# A nanobody against a carboxypeptidase regulatory-like domain

The starting design is a nanobody (VHH) that rests its CDR2, CDR3 and part of its framework against the strands and neighbouring loops of its target, a carboxypeptidase regulatory-like domain-containing protein from Actinomycetes. All structures and binding effects here are computed, not measured, and may be mistaken.

Target: MDEQMRGRVVDGAGRGVADATVMVLRAPGPVPDIAAVSDADGRFVFDSLPAGTYRLRAVGPDGRQGEADVTVPGSGEYQEGVIIRLSGPSAHY

Starting design: EVQLVESGGGQVETGGSLRLSCQASGSTFSDYYMAWFRQRPGKEREFVATITPRRGLPTYGSSVKGRFTISRDNAKSTVYLQMNSLKPEDTAVYYCYAANEDDDSWGQGTQVTVSS

The two are predicted to dock like this:
Amino acid sequence: MDEQMRGRVVDGAGRGVADATVMVLRAPGPVPDIAAVSDADGRFVFDSLPAGTYRLRAVGPDGRQGEADVTVPGSGEYQEGVIIRLSGPSAHY
Amino acid sequence: EVQLVESGGGQVETGGSLRLSCQASGSTFSDYYMAWFRQRPGKEREFVATITPRRGLPTYGSSVKGRFTISRDNAKSTVYLQMNSLKPEDTAVYYCYAANEDDDSWGQGTQVTVSS
């Protein structure tokens, strides 16, 4: 059964990161050819994904990255969205 | 490892158009998500557009939607950014980015300057 997969991209301090690209690197079957971009609060969604485990990568606008595994549940079960944490807050150089 | 070389930058007047290219080498291009980011003077790098590996489904940043078009030619291992209706605020270094399960890479960037 297909479900929405929702999540947030956050920085090292837990703040939502806008304009992050979210890619699907692994899926329970063939990797779907899709991407999402996070909104002002760091939120993203993929519509209509089969149940199973996915690996996502997010790339923030400053080039920092994070990965997370997420399980899309079977029908009838609500789950909180996945959190993808990018490596640390920006450091001044 | 994938290597990326951008080209097509330059100077153009407000309202004009440019087409950027990014040539990939060293890996199977059709396995990569491709994206463009840019860094405006004094600003942090920001997302411009991304395109999925096989079906070529694009996603755009809000500031460029309707004006810019990302496309790819997998036979030529090249991603493009067609930039129309350019504004001075589009002045930036534009970076190509590629990623798949195994690796990712950034290009060195190409300068776009939009004059008043």
């Amino acid at each position: 059964m297909d479900e929405q997969m929702r999540g947030r991209v956050v920085d090292g301090a837990g703040r939502g990161v806008a304009d992050a690209t979210v890619m699907v690197l692994r899926a329970p079957g063939p990797v779907p050819d899709i991407a999402a971009v996070s909104d002002a609060d760091g939120r993203f969604v993929f519509d209509s994904l089969p149940a199973g485990t996915y690996r996502l990568r997010a790339v923030g606008p400053d080039g920092r990255q994070g990965e997370a595994d997420v399980t899309v549940p079977g029908s009838g079960e609500y789950q909180e969205g996945v959190i993808i944490r990018l490596s640390g807050p920006s450091a001044h150089y | 490892e994938v290597q990326l070389v951008e080209s097509g930058g330059g100077q153009v007047e407000t309202g004009g158009s440019l087409r950027l290219s990014c040539q990939a080498s060293g890996s199977t291009f059709s396995d990569y998500y491709m994206a463009w980011f840019r860094q405006r003077p004094g600003k942090e790098r920001e997302f411009v557009a991304t395109i999925t590996p096989r079906r070529g489904l694009p996603t755009y940043g809000s500031s460029v939607k309707g004006r810019f078009t990302i496309s790819r030619d997998n036979a030529k291992s090249t991603v493009y950014l067609q930039m129309n209706s350019l504004k001075p605020e589009d002045t930036a270094v534009y970076y190509c980015y590629a990623a798949n399960e195994d690796d990712d890479s950034w290009g060195q960037g190409t300068q776009v300057t939009v004059s008043s």

Residues are numbered sequentially along each chain, not by an antibody scheme. The binder's CDR1 residue Y33 lies against the target's M23, I34 and A35, and hydrogen-bonds to the target backbone at V24 and I34. CDR2 gathers around the target's D33 and reaches its T21 and V37. CDR3 meets the target's M23, R26, R57, V59 and Q65, while framework residues cover the target's loop at P61.

Each candidate carries one swap in the binder and is compared with the current lead, initially the starting design.

## CDR2 beside the target's T21 and D33

Will T50R let the binder engage the target more strongly?

Prediction: No, far less strongly. The binder's T50 packs against T21 on a target strand. With arginine there, no reliable bound arrangement emerges, so there are no new contacts to inspect. A long, charged side chain is plausibly hard to accommodate where a small threonine sits.

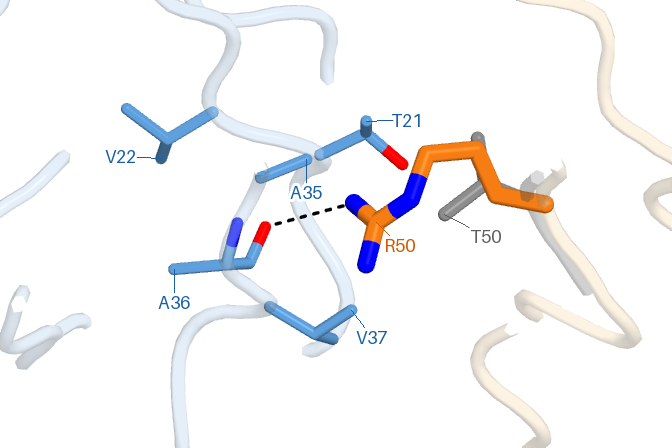
T50R, with the old side chain in gray, the new one in orange and the target's T21, V22, A35, A36 and V37 in blue. Here and below, any dashes link polar atoms that lie close in one sampled model; only those that persist from model to model count as bonds in the text.

Might the P53Y variant be expected to bind the target more poorly?

Prediction: Yes, poorer binding is expected. The binder's P53 only grazes the target's D33, yet the tyrosine variant cannot be placed on the target with confidence. Proline is compact and restricts the backbone, so the swap may crowd this spot or disturb the shape of CDR2.

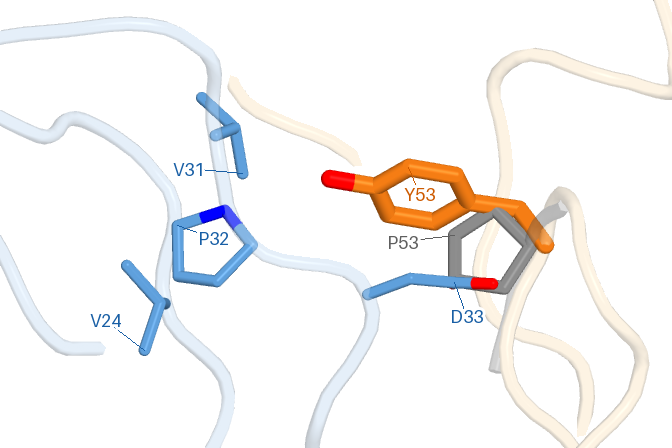
P53Y beside the target's V24, V31, P32 and D33.

## CDR3 beside the target's M23 and R57

Does Y97F make this a better or a worse binder?

Prediction: A worse binder. The binder's Y97 packs against the target's V59, whereas phenylalanine merely brushes the target's R57. Elsewhere, the binder loses packing on the target's P61, D19 and M23, but gains contacts that include a salt bridge from its D104 to the target's R57. Only a hydroxyl is removed, and these mixed changes do not single out a cause.

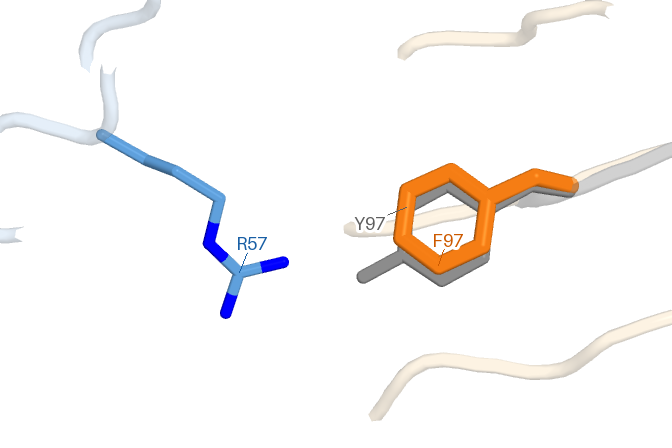
Y97F near the target's R57, with the old binder laid onto the new pose.

Will A99P let the binder engage the target more strongly?

Prediction: Yes, more strongly. Alanine and proline at this CDR3 position both pack against the target's M23, but the binder settles differently. Its F37 moves from the target's P61 to G63, its F47 gains the target's V59, and its T59 gains the target's T21. Its Y33 and R45 lose their packing on the target's A35 and P61, respectively.

Proline offers more nonpolar surface to the methionine and may stiffen CDR3 in a useful shape. A99P is carried forward in the current lead.

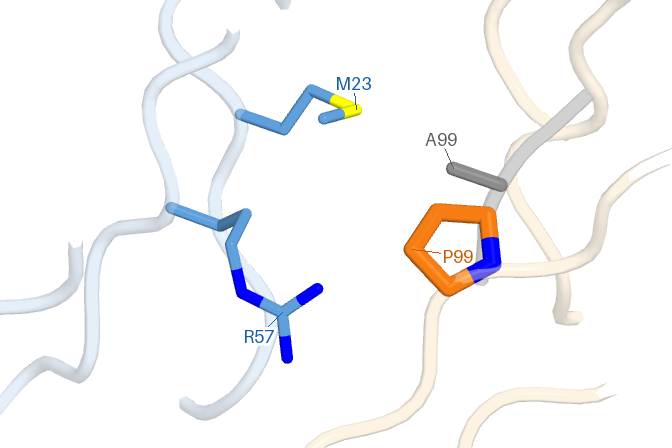
A99P beside the target's M23 and R57.

## CDR2 over the strand at T21

Might the T50V variant be expected to bind the target more poorly?

Prediction: No; binding should be similar. Valine has nearly the shape of threonine, with a methyl in place of the hydroxyl, and both pack against the target's T21. The hydroxyl appears to matter little here. The current lead keeps T50.

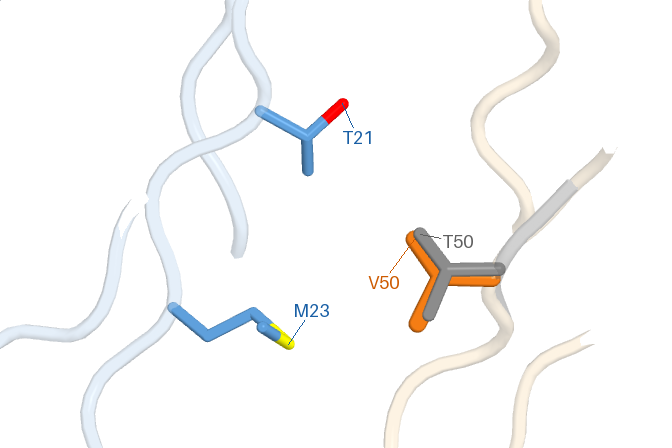
T50V beside the target's T21 and M23.

Is the binder better or worse with T59V?

Prediction: Better. The binder's residue 59 packs against the target's T21 before and after the swap. Elsewhere, the binder's F47 gains a backbone-to-backbone hydrogen bond with the target's P61. Its P53 now packs on the target's D33, while its T52, R54 and R55 each lose a hydrogen bond to that aspartate.

A fully nonpolar side chain may suit this contact, though the benefit could also come from the adjustments around it. The current lead now carries A99P and T59V.

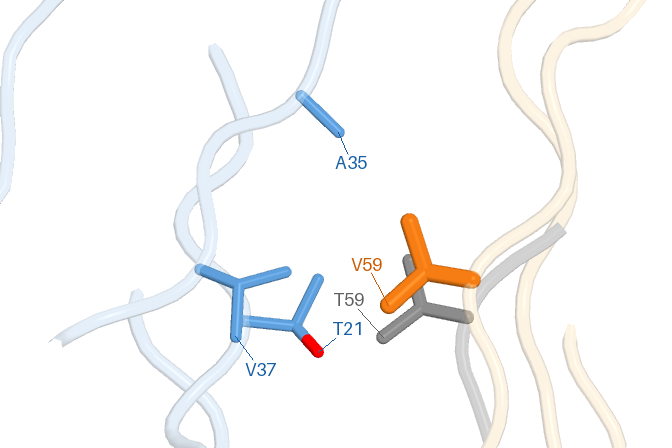
T59V beside the target's T21, A35 and V37.

## The strands bearing M23, R57 and Q65

Will D104E let the binder engage the target more strongly?

Prediction: No, far less strongly. In the current lead, the CDR3 residue D104 forms a salt bridge with the target's R57. Glutamate instead packs against and hydrogen-bonds to the target's Q65, and the binder's F47 loses its packing on the target's P61. The charge is unchanged, but one extra methylene seems to carry it away from its partner.

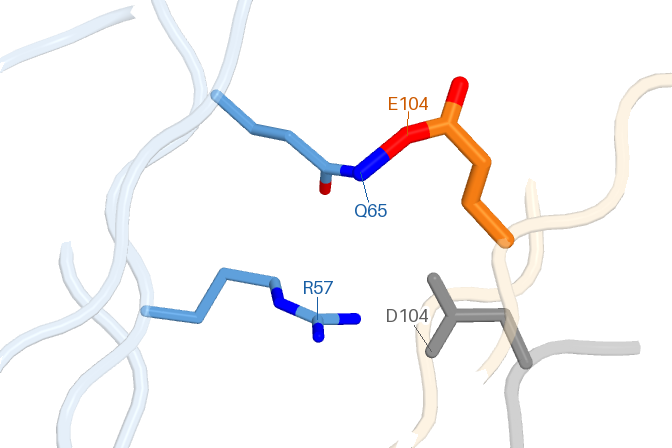
D104E with the target's R57 and Q65.

Might the T50I variant be expected to bind the target more poorly?

Prediction: No; binding should be comparable. In the current lead, the binder's T50 makes only glancing contact with the target's T21 and M23. Isoleucine packs properly against M23, without an evident benefit. This CDR2 position seems to accept modest, uncharged, branched side chains about equally, and T50 stays.

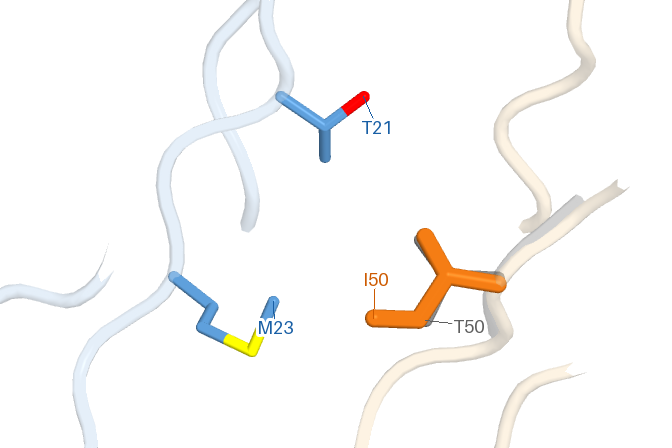
T50I beside the target's T21 and M23.

Does P99R turn this into a better or a worse binder?

Prediction: A much worse binder. Arginine keeps proline's contact with the target's M23 and adds a hydrogen bond to its Q65, but also presses against its positively charged R57. The binder shifts, with its Y33 trading packing on the target's V24 and L25 for I34 and A35, and its F37 trading the target's V59 for P61. Charge repulsion, added bulk and the loss of proline's rigidity could all contribute.

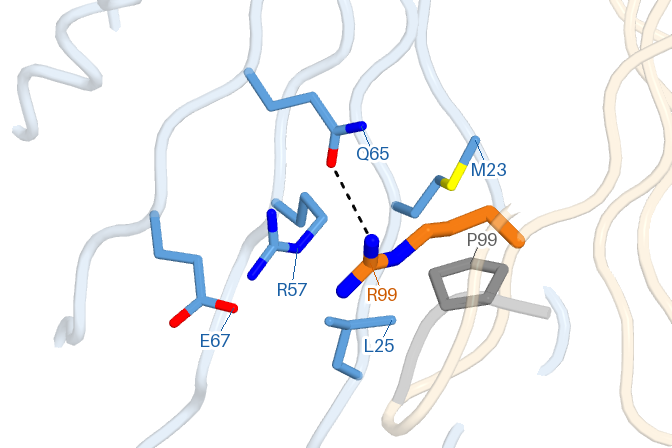
P99R among the target's M23, L25, R57, Q65 and E67.

Will Y97R let the binder engage the target more strongly?

Prediction: No, much less strongly. In the current lead, the binder's Y97 hydrogen-bonds to the target's R57 and Q65 and packs against Q65. Arginine keeps a hydrogen bond to Q65 but brings a like charge close to R57. The binder's N100 loses its backbone hydrogen bond to R57, and its Y33 loses the target's L25. Repulsion from R57 is a likely cause.

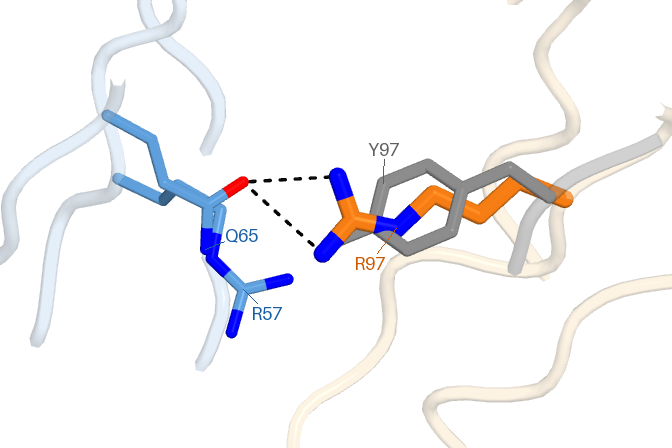
Y97R with the target's R57 and Q65.

Might the D104N variant be expected to bind the target more poorly?

Prediction: Yes, weaker binding is expected. Asparagine is about the size of aspartate and still reaches the target's R57, but with a neutral hydrogen bond in place of the salt bridge. At the target's D33, the binder gains a salt bridge from R54 and loses packing from P53. The result suggests that position 104 needs its charge as well as its length.

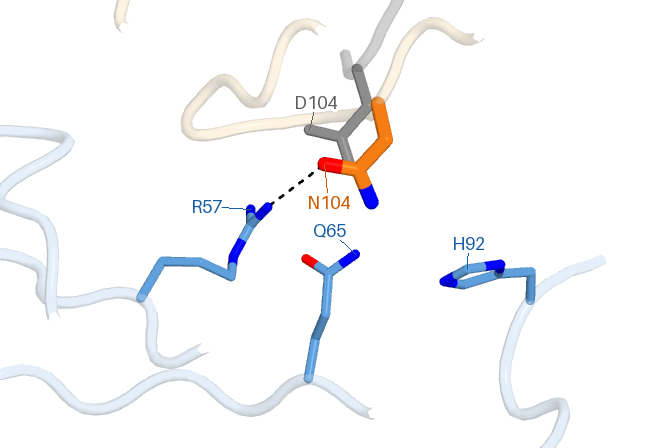
D104N with the target's R57, Q65 and H92.

Is the binder better or worse with D104I?

Prediction: Far worse. Isoleucine packs against the target's R57 but offers nothing to pair with its charge. The salt bridge goes, as does the backbone hydrogen bond from the binder's N100 to R57. New polar contacts from the binder's R54 and R55 to the target's D33 apparently cannot compensate.

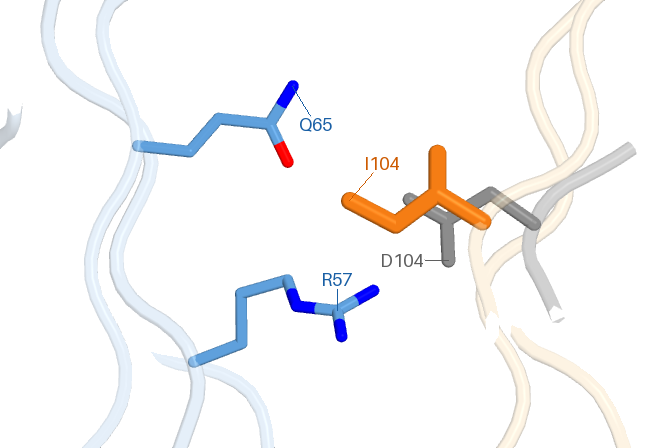
D104I with the target's R57 and Q65.

Will Y97K let the binder engage the target more strongly?

Prediction: No, far less strongly. Lysine gives up tyrosine's hydrogen bonds to the target's R57 and Q65 and finds no lasting contact of its own. The binder's Y33 again loses the target's L25. No direct clash of charges shows up, but together with Y97R this suggests that positive charge is unwelcome here.

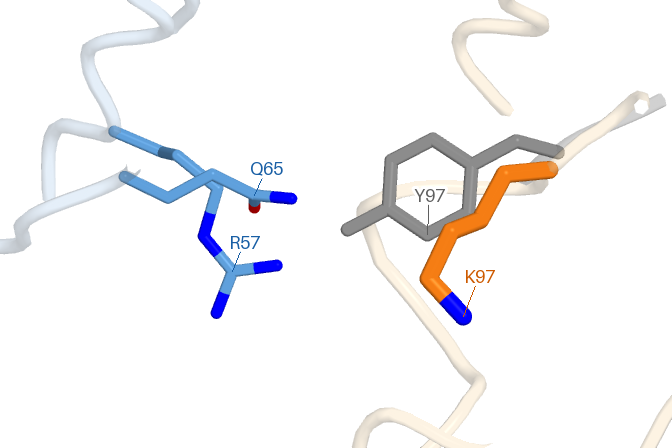
Y97K with the target's R57 and Q65.

Might the Y97L variant be expected to bind the target more poorly?

Prediction: No; binding should be similar. Leucine loses both of tyrosine's hydrogen bonds and only skims the target's Q65. Those bonds therefore look dispensable. So does the packing of the binder's Y33 on the target's L25, which is lost here too. The current lead keeps Y97.

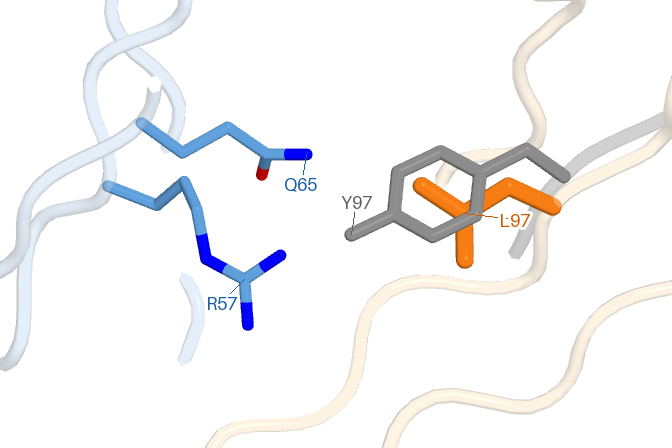
Y97L with the target's R57 and Q65.

## Contacts at the target's R26, Q65 and D33

Does E101Y make this a better or a worse binder?

Prediction: Neither; it stays comparable. The CDR3 residue E101 packs against the target's R26 and forms a salt bridge with it. Tyrosine loses the bridge but lies against both L25 and R26. The binder's P99 also gains the target's L25, and at the target's D33 the binder exchanges P53 packing for hydrogen bonds from T52 and R55. The new contacts may offset the lost charge pair. E101 stays.

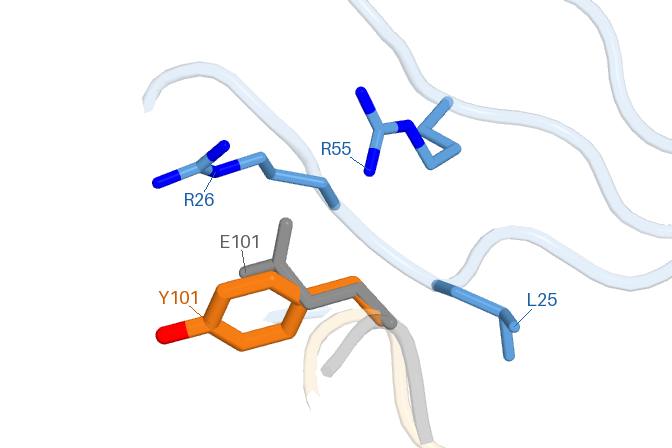
E101Y with the target's L25, R26 and R55.

Will Y97T let the binder engage the target more strongly?

Prediction: No, about as strongly. Threonine replaces tyrosine's contacts with the target's R57 and Q65 with nothing persistent, and the binder's Y33 loses the target's L25. Lysine loses the same contacts and fares far worse, which points to its charge as the problem. The current lead is unchanged.

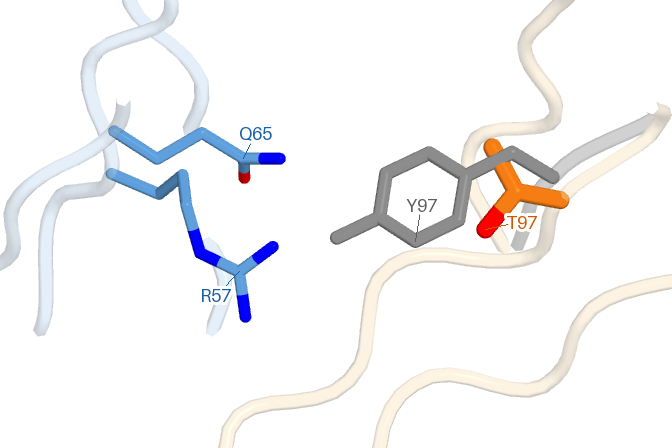
Y97T with the target's R57 and Q65.

Might the P53W variant be expected to bind the target more poorly?

Prediction: Yes, much poorer binding is expected. In the current lead, the binder's P53 packs against the target's D33. Tryptophan, like tyrosine earlier, yields no dependable model of the complex. Both results suggest that this CDR2 position has little room for a large ring, needs proline's backbone restraint, or both.

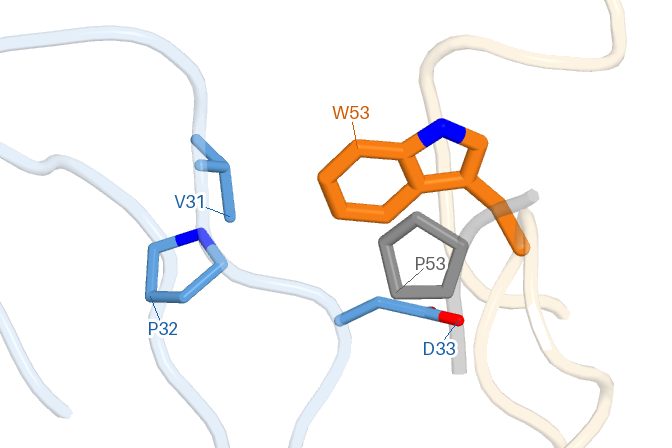
P53W beside the target's V31, P32 and D33.

## What the target wants from a binder

The best design carries A99P and T59V, and is predicted to bind far better than the starting design.

Final design: EVQLVESGGGQVETGGSLRLSCQASGSTFSDYYMAWFRQRPGKEREFVATITPRRGLPVYGSSVKGRFTISRDNAKSTVYLQMNSLKPEDTAVYYCYAPNEDDDSWGQGTQVTVSS

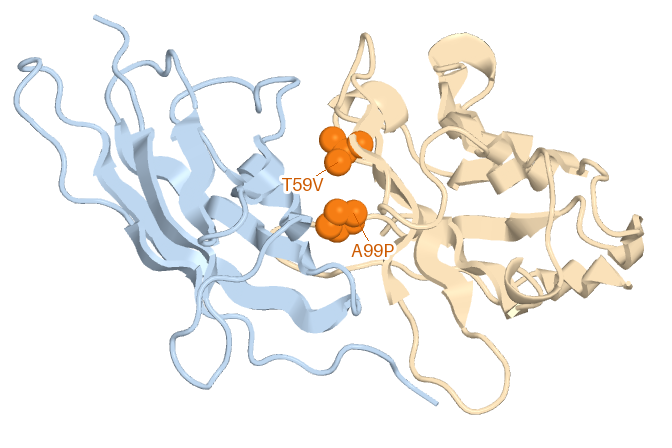
The final complex, with the target in pale blue, the binder in pale orange and the side chains that differ from the start as orange spheres.

The predictions favor compact nonpolar side chains over the target's strands, with the binder's P99 on M23 and its V59 on T21. Beside the target's R57 they favor aspartate at binder position 104, where both charge and length seem to count. At binder position 53, next to the target's D33, they prefer proline to large aromatics.

The confidently modelled final interface also rests on positions that no swap tests. The binder's Y33 covers the target's M23, V24 and L25, its F37 and F47 pack around the target's V59, P61 and G63, its R55 pairs with the target's D33, and its N100 backbone bonds to the target's R57.

Other binder positions allow some choice. Threonine, valine and isoleucine are comparable at 50, as are glutamate and tyrosine at 101. Position 97 accepts tyrosine, leucine or threonine, although phenylalanine, tried only in the starting design, is predicted to bind worse.

Above all, the predictions disfavor long, positively charged side chains at binder positions 50, 97 and 99, and giving up the salt bridge from the binder's D104 to the target's R57.